Tuning a nanobody against a Shewanella cyclic diguanosine monophosphate-binding protein

The starting design is a 124-residue nanobody (VHH) that sits against a cyclic diguanosine monophosphate-binding protein from Shewanella, mainly through its CDR2 and CDR3 loops. All structures and outcomes here are computed predictions, and none has been tested in the laboratory.

Target sequence: MKDKALVIDERRHFSRILFAASASIHQGENQWQTTILDLSLNGALVEEPVRFSHTGEPITLSFTLQGSDIELQMETELVHQRNHQLGLKCNIIDVDSISHLKRIVELNLGDASILNRELALFVEKHHSAD

Starting nanobody: QVQLVESGGGLVQAGGSLKVSCAASGRTSSIAMTAWFRQAPGKEREFVSGILIGDITHYADSVKGRFTISRDNTKNTVSLQMDSLKPEDTAVYYCAAAPHIRAGKIVAEGFDYWGQGTQVTVSS

Modelled complex:
């Protein structure tokens, strides 16, 4: 069976890992429990929580890898909501969360080296027009 | 919690080379990105070069091919080697660090910690 956990968006070059984990999302004062369906450096797909109501504010996605007390966090924006799922695009990630993501990638793909290339793409290249 | 100190600025003739360095202290393990910005008199601070965890580097178009950013993790130091210097490179060079990586362009607003700056002057 080919690695079904890996879906690549070639235009953005971000690998997606099918990764089922309990997580929480926070928006302003509101918090919901959810399940991550897939995960990449560029964001996550999660189940839409019961009574979820989007205000337009940033959504913080948080979860802890089993066997760790360190929380992975992404500051995200909602980019689609359909089929009882939320598409969350990562805008900000800290060093500890990147370390957790590397561990997740290593456990699922056996090699986290692709994440370095994806980190480079995550930070937009500076162009002369800018 | 992080302190940054620049060094290595000075006066150099056009076409010459200079190396500026940024020493970090405090909770340096939390740094996700270090960058150099510069500010010439009467102008806004502009991005020059950055280095992320994993030694991934970025350069402004105006300095590509002339400047090289590098990191020495054993000394908690990020350096900018500046070759083929031009009078328009004259500026105060600032080191900046952030505990987060932001998607998209590297801009000054994305950095939490700043050094005091070091003057680089390129004469004709």
């Amino acid at each position: 069976m080919k690695d079904k956990a890996l879906v690549i968006d070639e235009r953005r070059h971000f690998s997606r890992i099918l990764f089922a984990a309990s997580a929480s999302i926070h928006q302003g004062e509101n918090q919901w429990q959810t399940t991550i369906l897939d995960l990449s450096l560029n964001g996550a797909l999660v189940e839409e929580p019961v009574r979820f109501s989007h205000t337009g504010e940033p959504i913080t996605l948080s979860f802890t890898l089993q066997g760790s007390d360190i929380e992975l966090q992404m500051e995200t924006e909602l980019v689609h909501q359909r089929n009882h799922q939320l598409g969350l695009k990562c805008n900000i990630i800290d060093v500890d969360s990147i370390s957790h993501l590397k561990r997740i990638v290593e456990l699922n793909l056996g090699d986290a080296s692709i994440l370095n290339r994806e980190l480079a793409l995550f930070v937009e290249k500076h162009h002369s027009a800018d | 919690q992080v302190q940054l100190v620049e060094s290595g600025g000075g006066l150099v003739q056009a076409g010459g080379s200079l190396k500026v360095s940024c020493a970090a202290s405090g909770r340096t393990s939390s740094i996700a990105m270090t960058a150099w910005f510069r500010q010439a008199p009467g102008k806004e601070r502009e991005f020059v070069s950055g280095i992320l965890i994993g030694d991934i580097t970025h350069y402004a178009d105006s300095v590509k091919g002339r400047f090289t950013i590098s990191r020495d993790n054993t000394k908690n130091t990020v350096s900018l080697q500046m070759d083929s210097l031009k009078p328009e490179d004259t500026a105060v060079y600032y080191c900046a660090a952030a505990p987060h990586i932001r998607a998209g362009k590297i801009v000054a607003e994305g950095f939490d910690y700043w050094g005091q700056g070091t003057q680089v002057t390129v004469s004709s």

Residues are numbered sequentially along each chain, not by an antibody scheme. In CDR3, the backbones of P99, I101, A103 and G104 hydrogen-bond to the target backbone at V95, I93, N91 and F122, respectively, while the I101 side chain rests against target helix residues I98 and F122. In CDR2, I53 meets target V95 and I98, and I56 lies along target N116, L119 and A120. The binder's L52, H58 and I106 gather around target V123. Each round mutates the best design so far, called the incumbent.

1. What happens with I101V and G104Y, both in CDR3? The variant is predicted to bind far more weakly than the starting design. V101 keeps the backbone bond to target I93 and still meets I98 and F122. Y104 loses glycine's backbone bond to target F122 and only grazes N91 and H126. A bulky ring may not suit this part of the loop, although the shorter valine could share the blame.

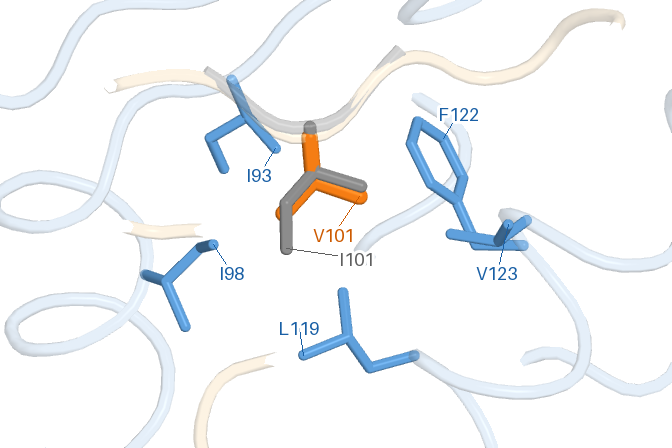
I101V is shown near target I93, I98 and F122, with the old side chain gray, the new one orange and target residues blue. The close-ups each come from a single predicted structure, whose polar contacts are dashed; only those that persist from model to model count as bonds in the text.

2. How does the design fare with G104L and K105Q in CDR3? It is expected to be a much weaker binder. L104 preserves the backbone bond to target F122 and reaches H126, while Q105 gives up lysine's contact with H126 and merely brushes V123. Binder I101 also gains contact with target I93 and V123. These contacts do not readily explain so large a drop, which might reflect the loss of glycine's flexibility or of the lysine.

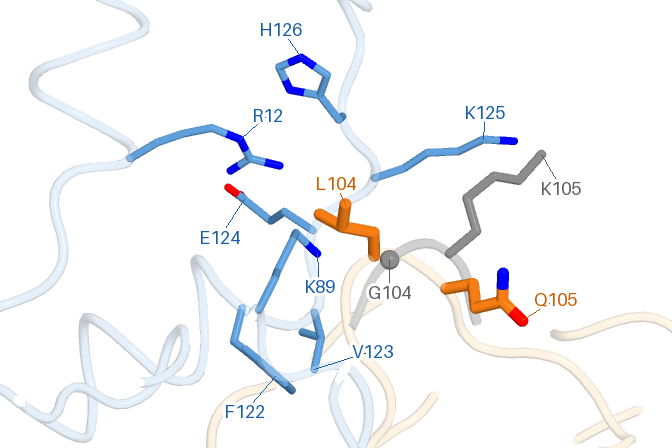
G104L and K105Q appear beside target F122, V123 and H126.

3. What comes of combining S29I in CDR1, L52F in CDR2 and I101M in CDR3? The modelled interaction gets much weaker. I29 loses serine's faint touch on target V95, but F52 still meets V123, and M101 keeps the backbone bond to I93 and the packing against I98 and F122. With the main partners unchanged, the cause is unclear. Swapping one hydrophobic side chain for another may preserve a contact without preserving its fit.

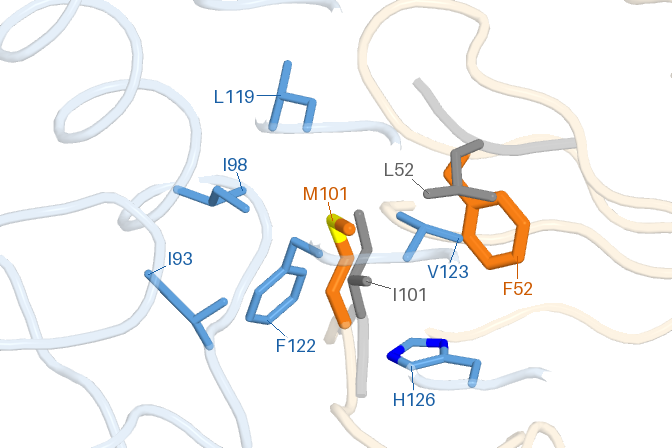
I101M and L52F are drawn with target I98, F122 and V123.

4. What do L52I in CDR2 and G104A in CDR3 do together? They are expected to reduce affinity, so the starting design remains the incumbent. Residue 52 shifts from target V123 to L119. A104 loses the backbone bond to target F122 and only skims F122 and V123. Glycine can adopt backbone angles that even alanine resists, which may matter here, but the two mutations are not tested apart.

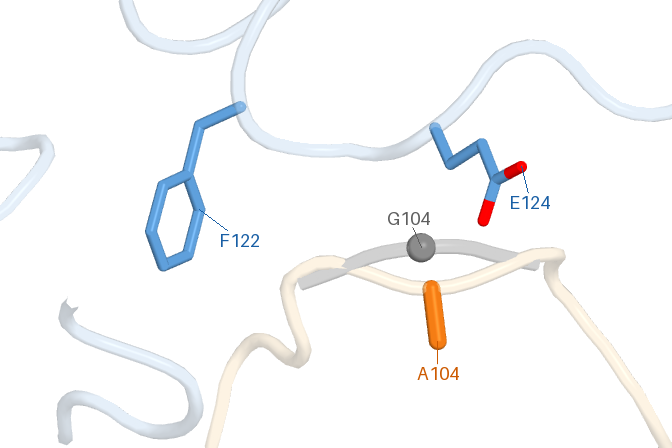
G104A is shown next to target F122 and E124.

5. How do H100R and I101L in CDR3 affect the design? It is predicted to bind more tightly, and it becomes the incumbent. R100 keeps histidine's contacts with target I92 and D94 and adds I93. L101 holds the backbone bond to I93 and extends its packing from I98 and F122 to V123, although binder P99 loses its backbone bond to target V95. Leucine branches farther from the backbone than isoleucine and may fit this hydrophobic patch better, but the credit belongs to the pair.

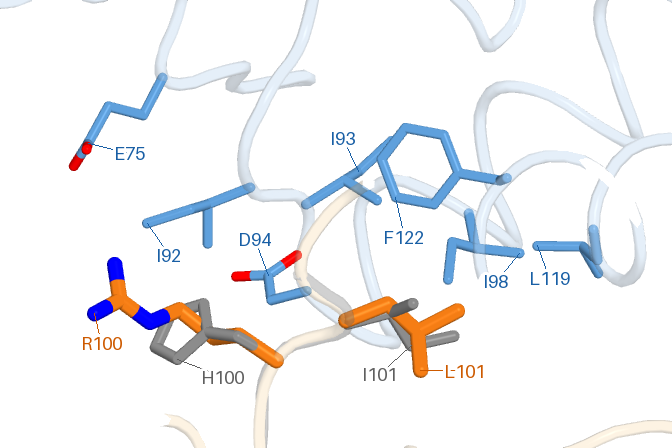
H100R and I101L appear among target E75, I92, I93, D94, I98 and F122.

6. What if L101F puts an aromatic ring into CDR3? The mutation is predicted to be harmful, and leucine stays. F101 retains all of leucine's contacts and also presses against target I93, D94, V95 and L119. Meanwhile binder I53 loses target I98, and binder L52 picks up L119. The ring may crowd a space that CDR2 shares, so touching more of the target need not mean fitting it better.

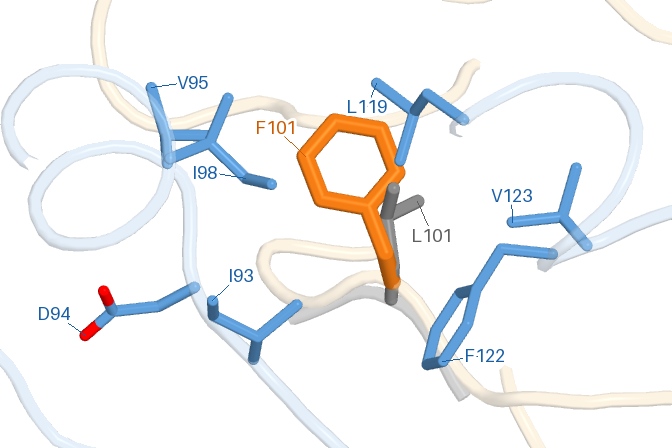
L101F is drawn with target I93, V95, I98, L119, F122 and V123.

7. What follows from R100H and A103L in CDR3? The variant is expected to be a far weaker binder. It cannot be placed reliably on the target, so its contacts are unknown. In the incumbent, R100 lies against target I92, I93 and D94, while A103 bonds to the N91 backbone and nestles against N91 and F122. Since histidine at 100 is compatible with the starting pose, crowding by L103 is the likelier cause, though it is not isolated.

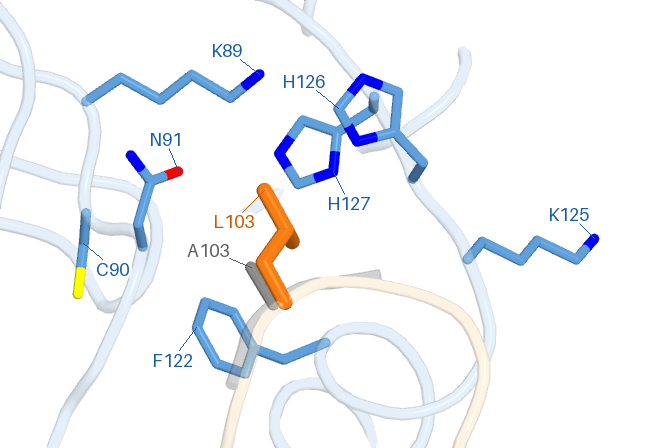
A103L is shown with target K89, C90, N91 and F122.

8. What is the effect of H58R in CDR2? This mutation is expected to enhance affinity and is carried forward. In the incumbent, histidine touches target A120, V123 and E124 and hydrogen-bonds to the V123 backbone. Arginine bonds to the backbones of both A120 and V123 and lies against E124 and K125. Its long reach and hydrogen-bond donors probably suit the carbonyls exposed where this helix ends. Elsewhere, binder R100 gains a salt bridge to target E75, and binder I56 loses target N116.

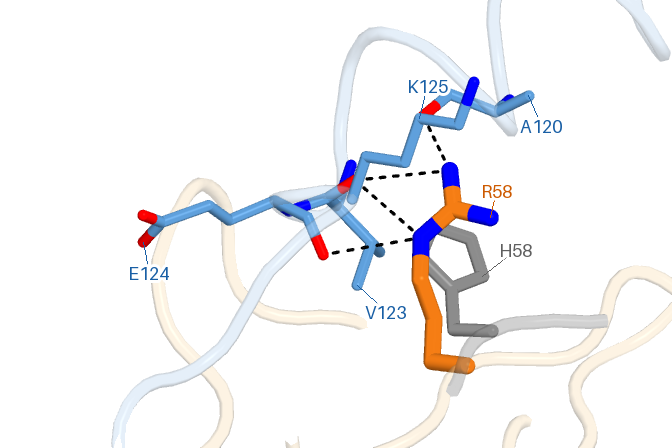
H58R appears alongside target A120, V123, E124 and K125.

9. How does the nanobody respond to I56S in CDR2 and L101V in CDR3? The modelled interaction gets weaker. S56 hydrogen-bonds to the target N116 backbone and keeps A120 but gives up L119. V101 keeps its bond to target I93 and its contact with F122 but no longer reaches I98. The salt bridge to target E75 also disappears. Smaller side chains seem to cost hydrophobic coverage that is not repaid, even with binder P99 bonding to target V95 again.

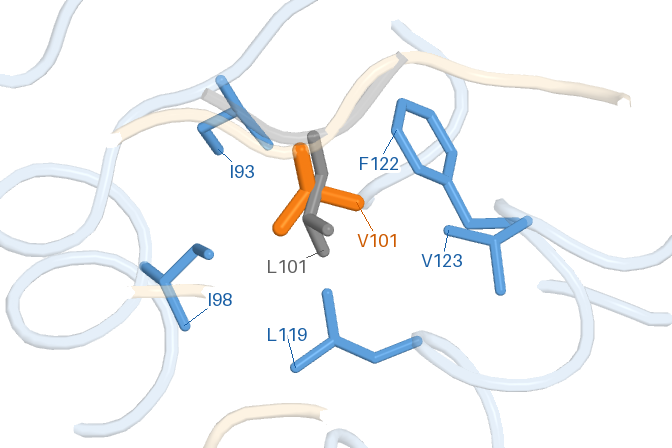
L101V is drawn near target I93, I98 and F122.

10. Where do G54L in CDR2 and I106H in CDR3 lead? The design is predicted to bind much more weakly. Glycine at 54 hardly reaches target N116, whereas leucine settles against N116 and L119. H106 still contacts target V123 and adds a hydrogen bond to its backbone, but binder R58 loses its bond to target A120. A polar ring at 106 may disturb the arrangement around V123, although a cost from L54 cannot be excluded.

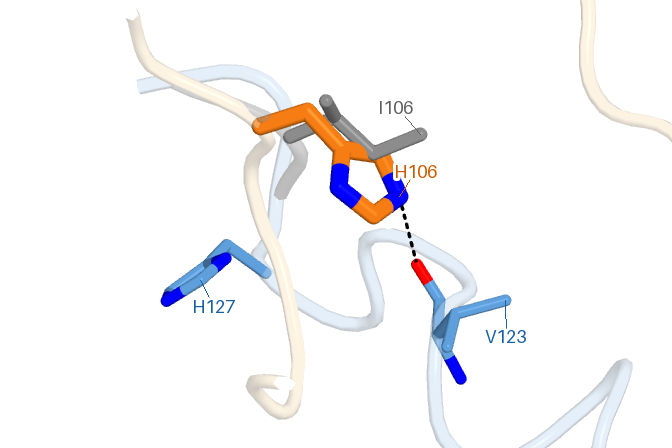
I106H is shown beside target V123 and H127.

11. Does S30G in CDR1 make a difference? It is predicted to be harmless but no real help, so it is not kept. Serine and glycine alike make only glancing contact with target V95, and binder I56 regains target N116. Position 30 lies at the rim of the interface, where the hydroxyl appears to contribute little.

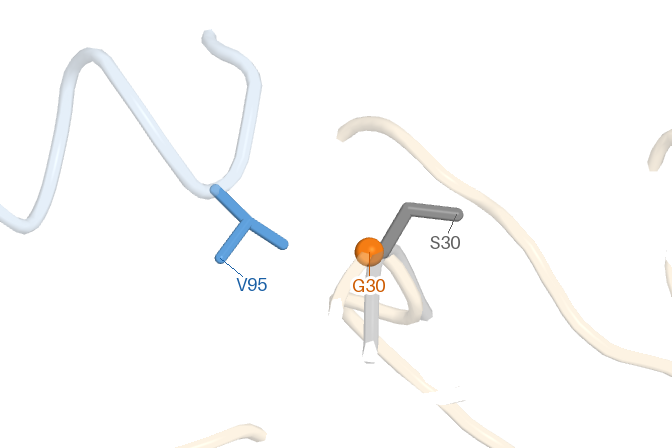
S30G appears with target V95.

12. What about R100K, which exchanges one positive residue for another in CDR3? Predicted affinity stays about level, and the incumbent keeps arginine. Lysine still lies against target I92 and D94 but loses I93 and the salt bridge to E75. Binder R58 and I106 both gain contact with target H127. Either those gains offset the losses, or the salt bridge is worth little.

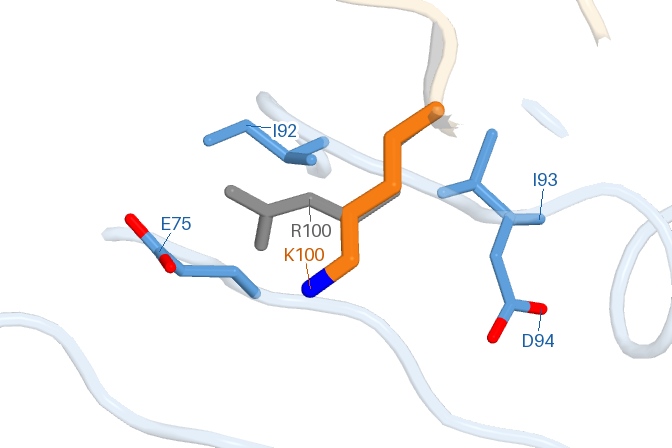
R100K is drawn with target E75, I92, I93 and D94.

13. What results from M33I in CDR1, G54Y in CDR2 and P99L in CDR3? The variant is expected to be a stronger binder, and all three mutations enter the incumbent. Where glycine only grazes target N116, Y54 spreads across K102, N116 and L119. I33 gives up methionine's contact with target V123, and L99, like proline, scarcely meets D94 and V95. Binder I53 and I56 regain target V95 and N116, respectively. Tyrosine's ring and hydroxyl suit a partly polar, partly hydrophobic surface, making it a plausible but unproven source of the gain.

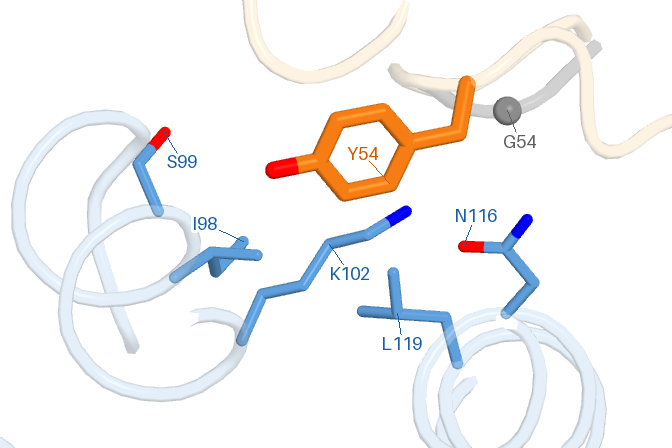
G54Y is shown among target K102, N116 and L119.

14. How do the neighbouring CDR3 mutations A103V and G104P play out? They are predicted to be very harmful. No dependable binding arrangement emerges, so only the old contacts offer clues. A103 and G104 bond to the target backbone at N91 and F122, respectively. Valine adds bulk close to the main chain, while proline restricts its angles and removes an amide hydrogen. Either could keep the loop from taking the shape those bonds need.

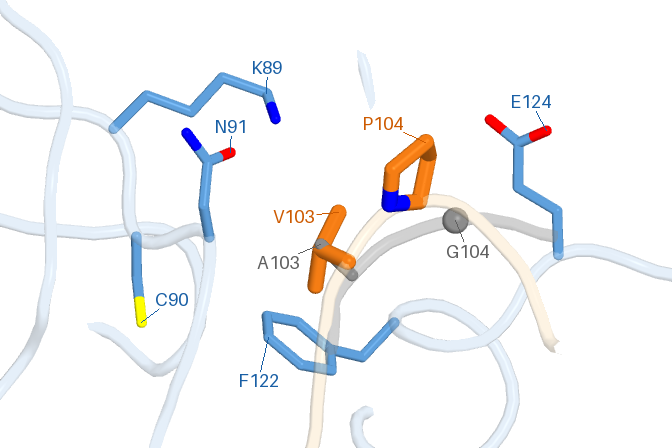
A103V and G104P, laid onto the earlier design's pose, appear near target N91 and F122.

15. What does I106W in CDR3 do on its own? It is expected to reduce affinity sharply. Tryptophan contacts target V123 as isoleucine does, and binder K105 gains a backbone bond to V123 while binder L52 reaches target L119. However, R58 loses its bond to target A120, just as in the variant carrying I106H. This suggests that a ring at 106 unsettles the binder residues grouped around V123.

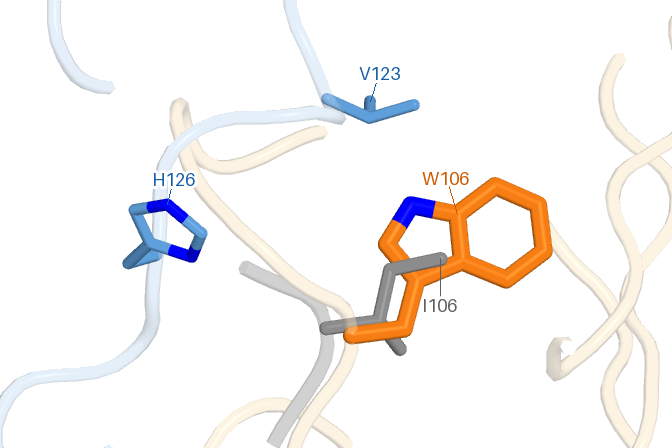
I106W is drawn next to target V123 and H126.

16. How does I56M in CDR2 compare with the incumbent? The modelled interaction is essentially unchanged, and isoleucine stays. Methionine keeps target N116 and A120 but lets go of L119, which binder L52 now touches. Binder I53 also loses target V95. This helix face seems to accept either hydrophobic side chain, perhaps because neighbouring residues can share the work of covering it.

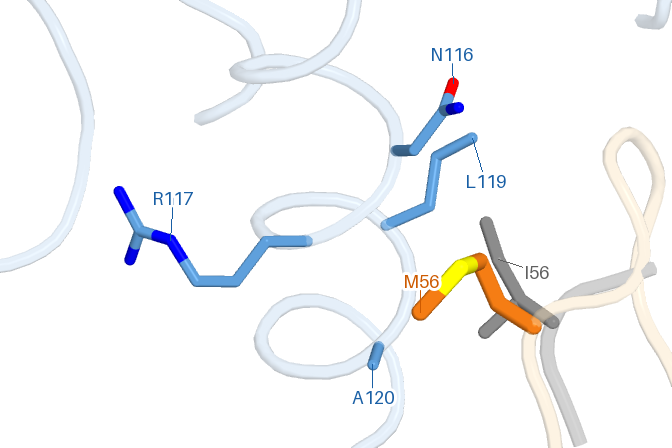
I56M appears along target N116, R117, L119 and A120.

17. What changes with Y59F in CDR2 and R100A in CDR3? The variant is predicted to bind about as tightly as the incumbent and does not replace it. Neither aromatic residue at 59 makes lasting contact with the target. A100 keeps target D94 but loses I92 and the salt bridge to E75. Together with R100K, this suggests that the bridge adds little, as is common for charge pairs exposed to water.

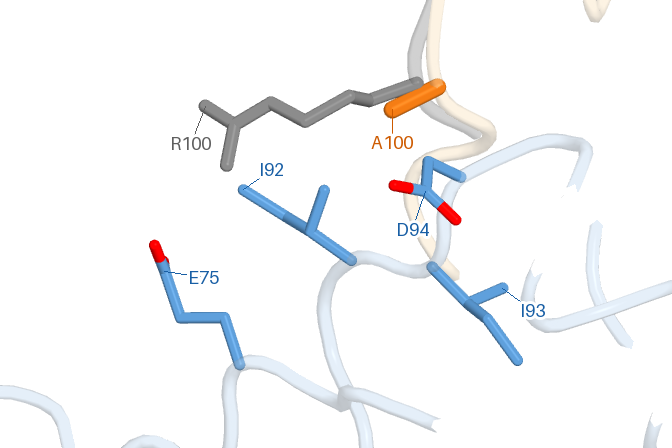
R100A is shown with target E75, I92, I93 and D94.

The best design overall is the incumbent from round 13, carrying M33I, G54Y, H58R, P99L, H100R and I101L. It is predicted to bind far more tightly than the starting nanobody, and its interface is modelled with confidence.

Final nanobody: QVQLVESGGGLVQAGGSLKVSCAASGRTSSIAITAWFRQAPGKEREFVSGILIYDITRYADSVKGRFTISRDNTKNTVSLQMDSLKPEDTAVYYCAAALRLRAGKIVAEGFDYWGQGTQVTVSS

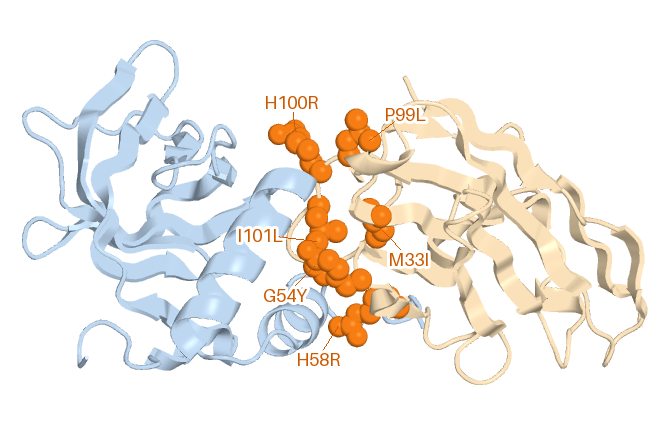
The final complex has the target in pale blue and the binder in pale orange, with side chains that differ from the start as orange spheres.

Against this target, the predictions favor a CDR3 whose backbone at 101, 103 and 104 bonds to target I93, N91 and F122. Leucine at 101 is the favored side chain for the hydrophobic patch of target I98, F122 and V123. Phenylalanine there is predicted to weaken binding, as are the combinations containing valine or methionine. Alanine at 103 and glycine at 104 look safest, since every variant that enlarges them fares worse, though always alongside another mutation. Position 106 favors isoleucine against target V123, and rings there are best avoided.

In CDR2, the predictions favor arginine at 58 to bond with the target backbone at A120 and V123, along with hydrophobic side chains at 52, 53 and 56. Tyrosine at 54 probably helps by covering target K102, N116 and L119. Binder positions 30, 59 and 100 tolerate some change, and the salt bridge to target E75 appears dispensable. Backbone bonds and well-sized hydrophobic side chains seem to carry the modelled interface, and added contacts alone are a poor guide to improvement.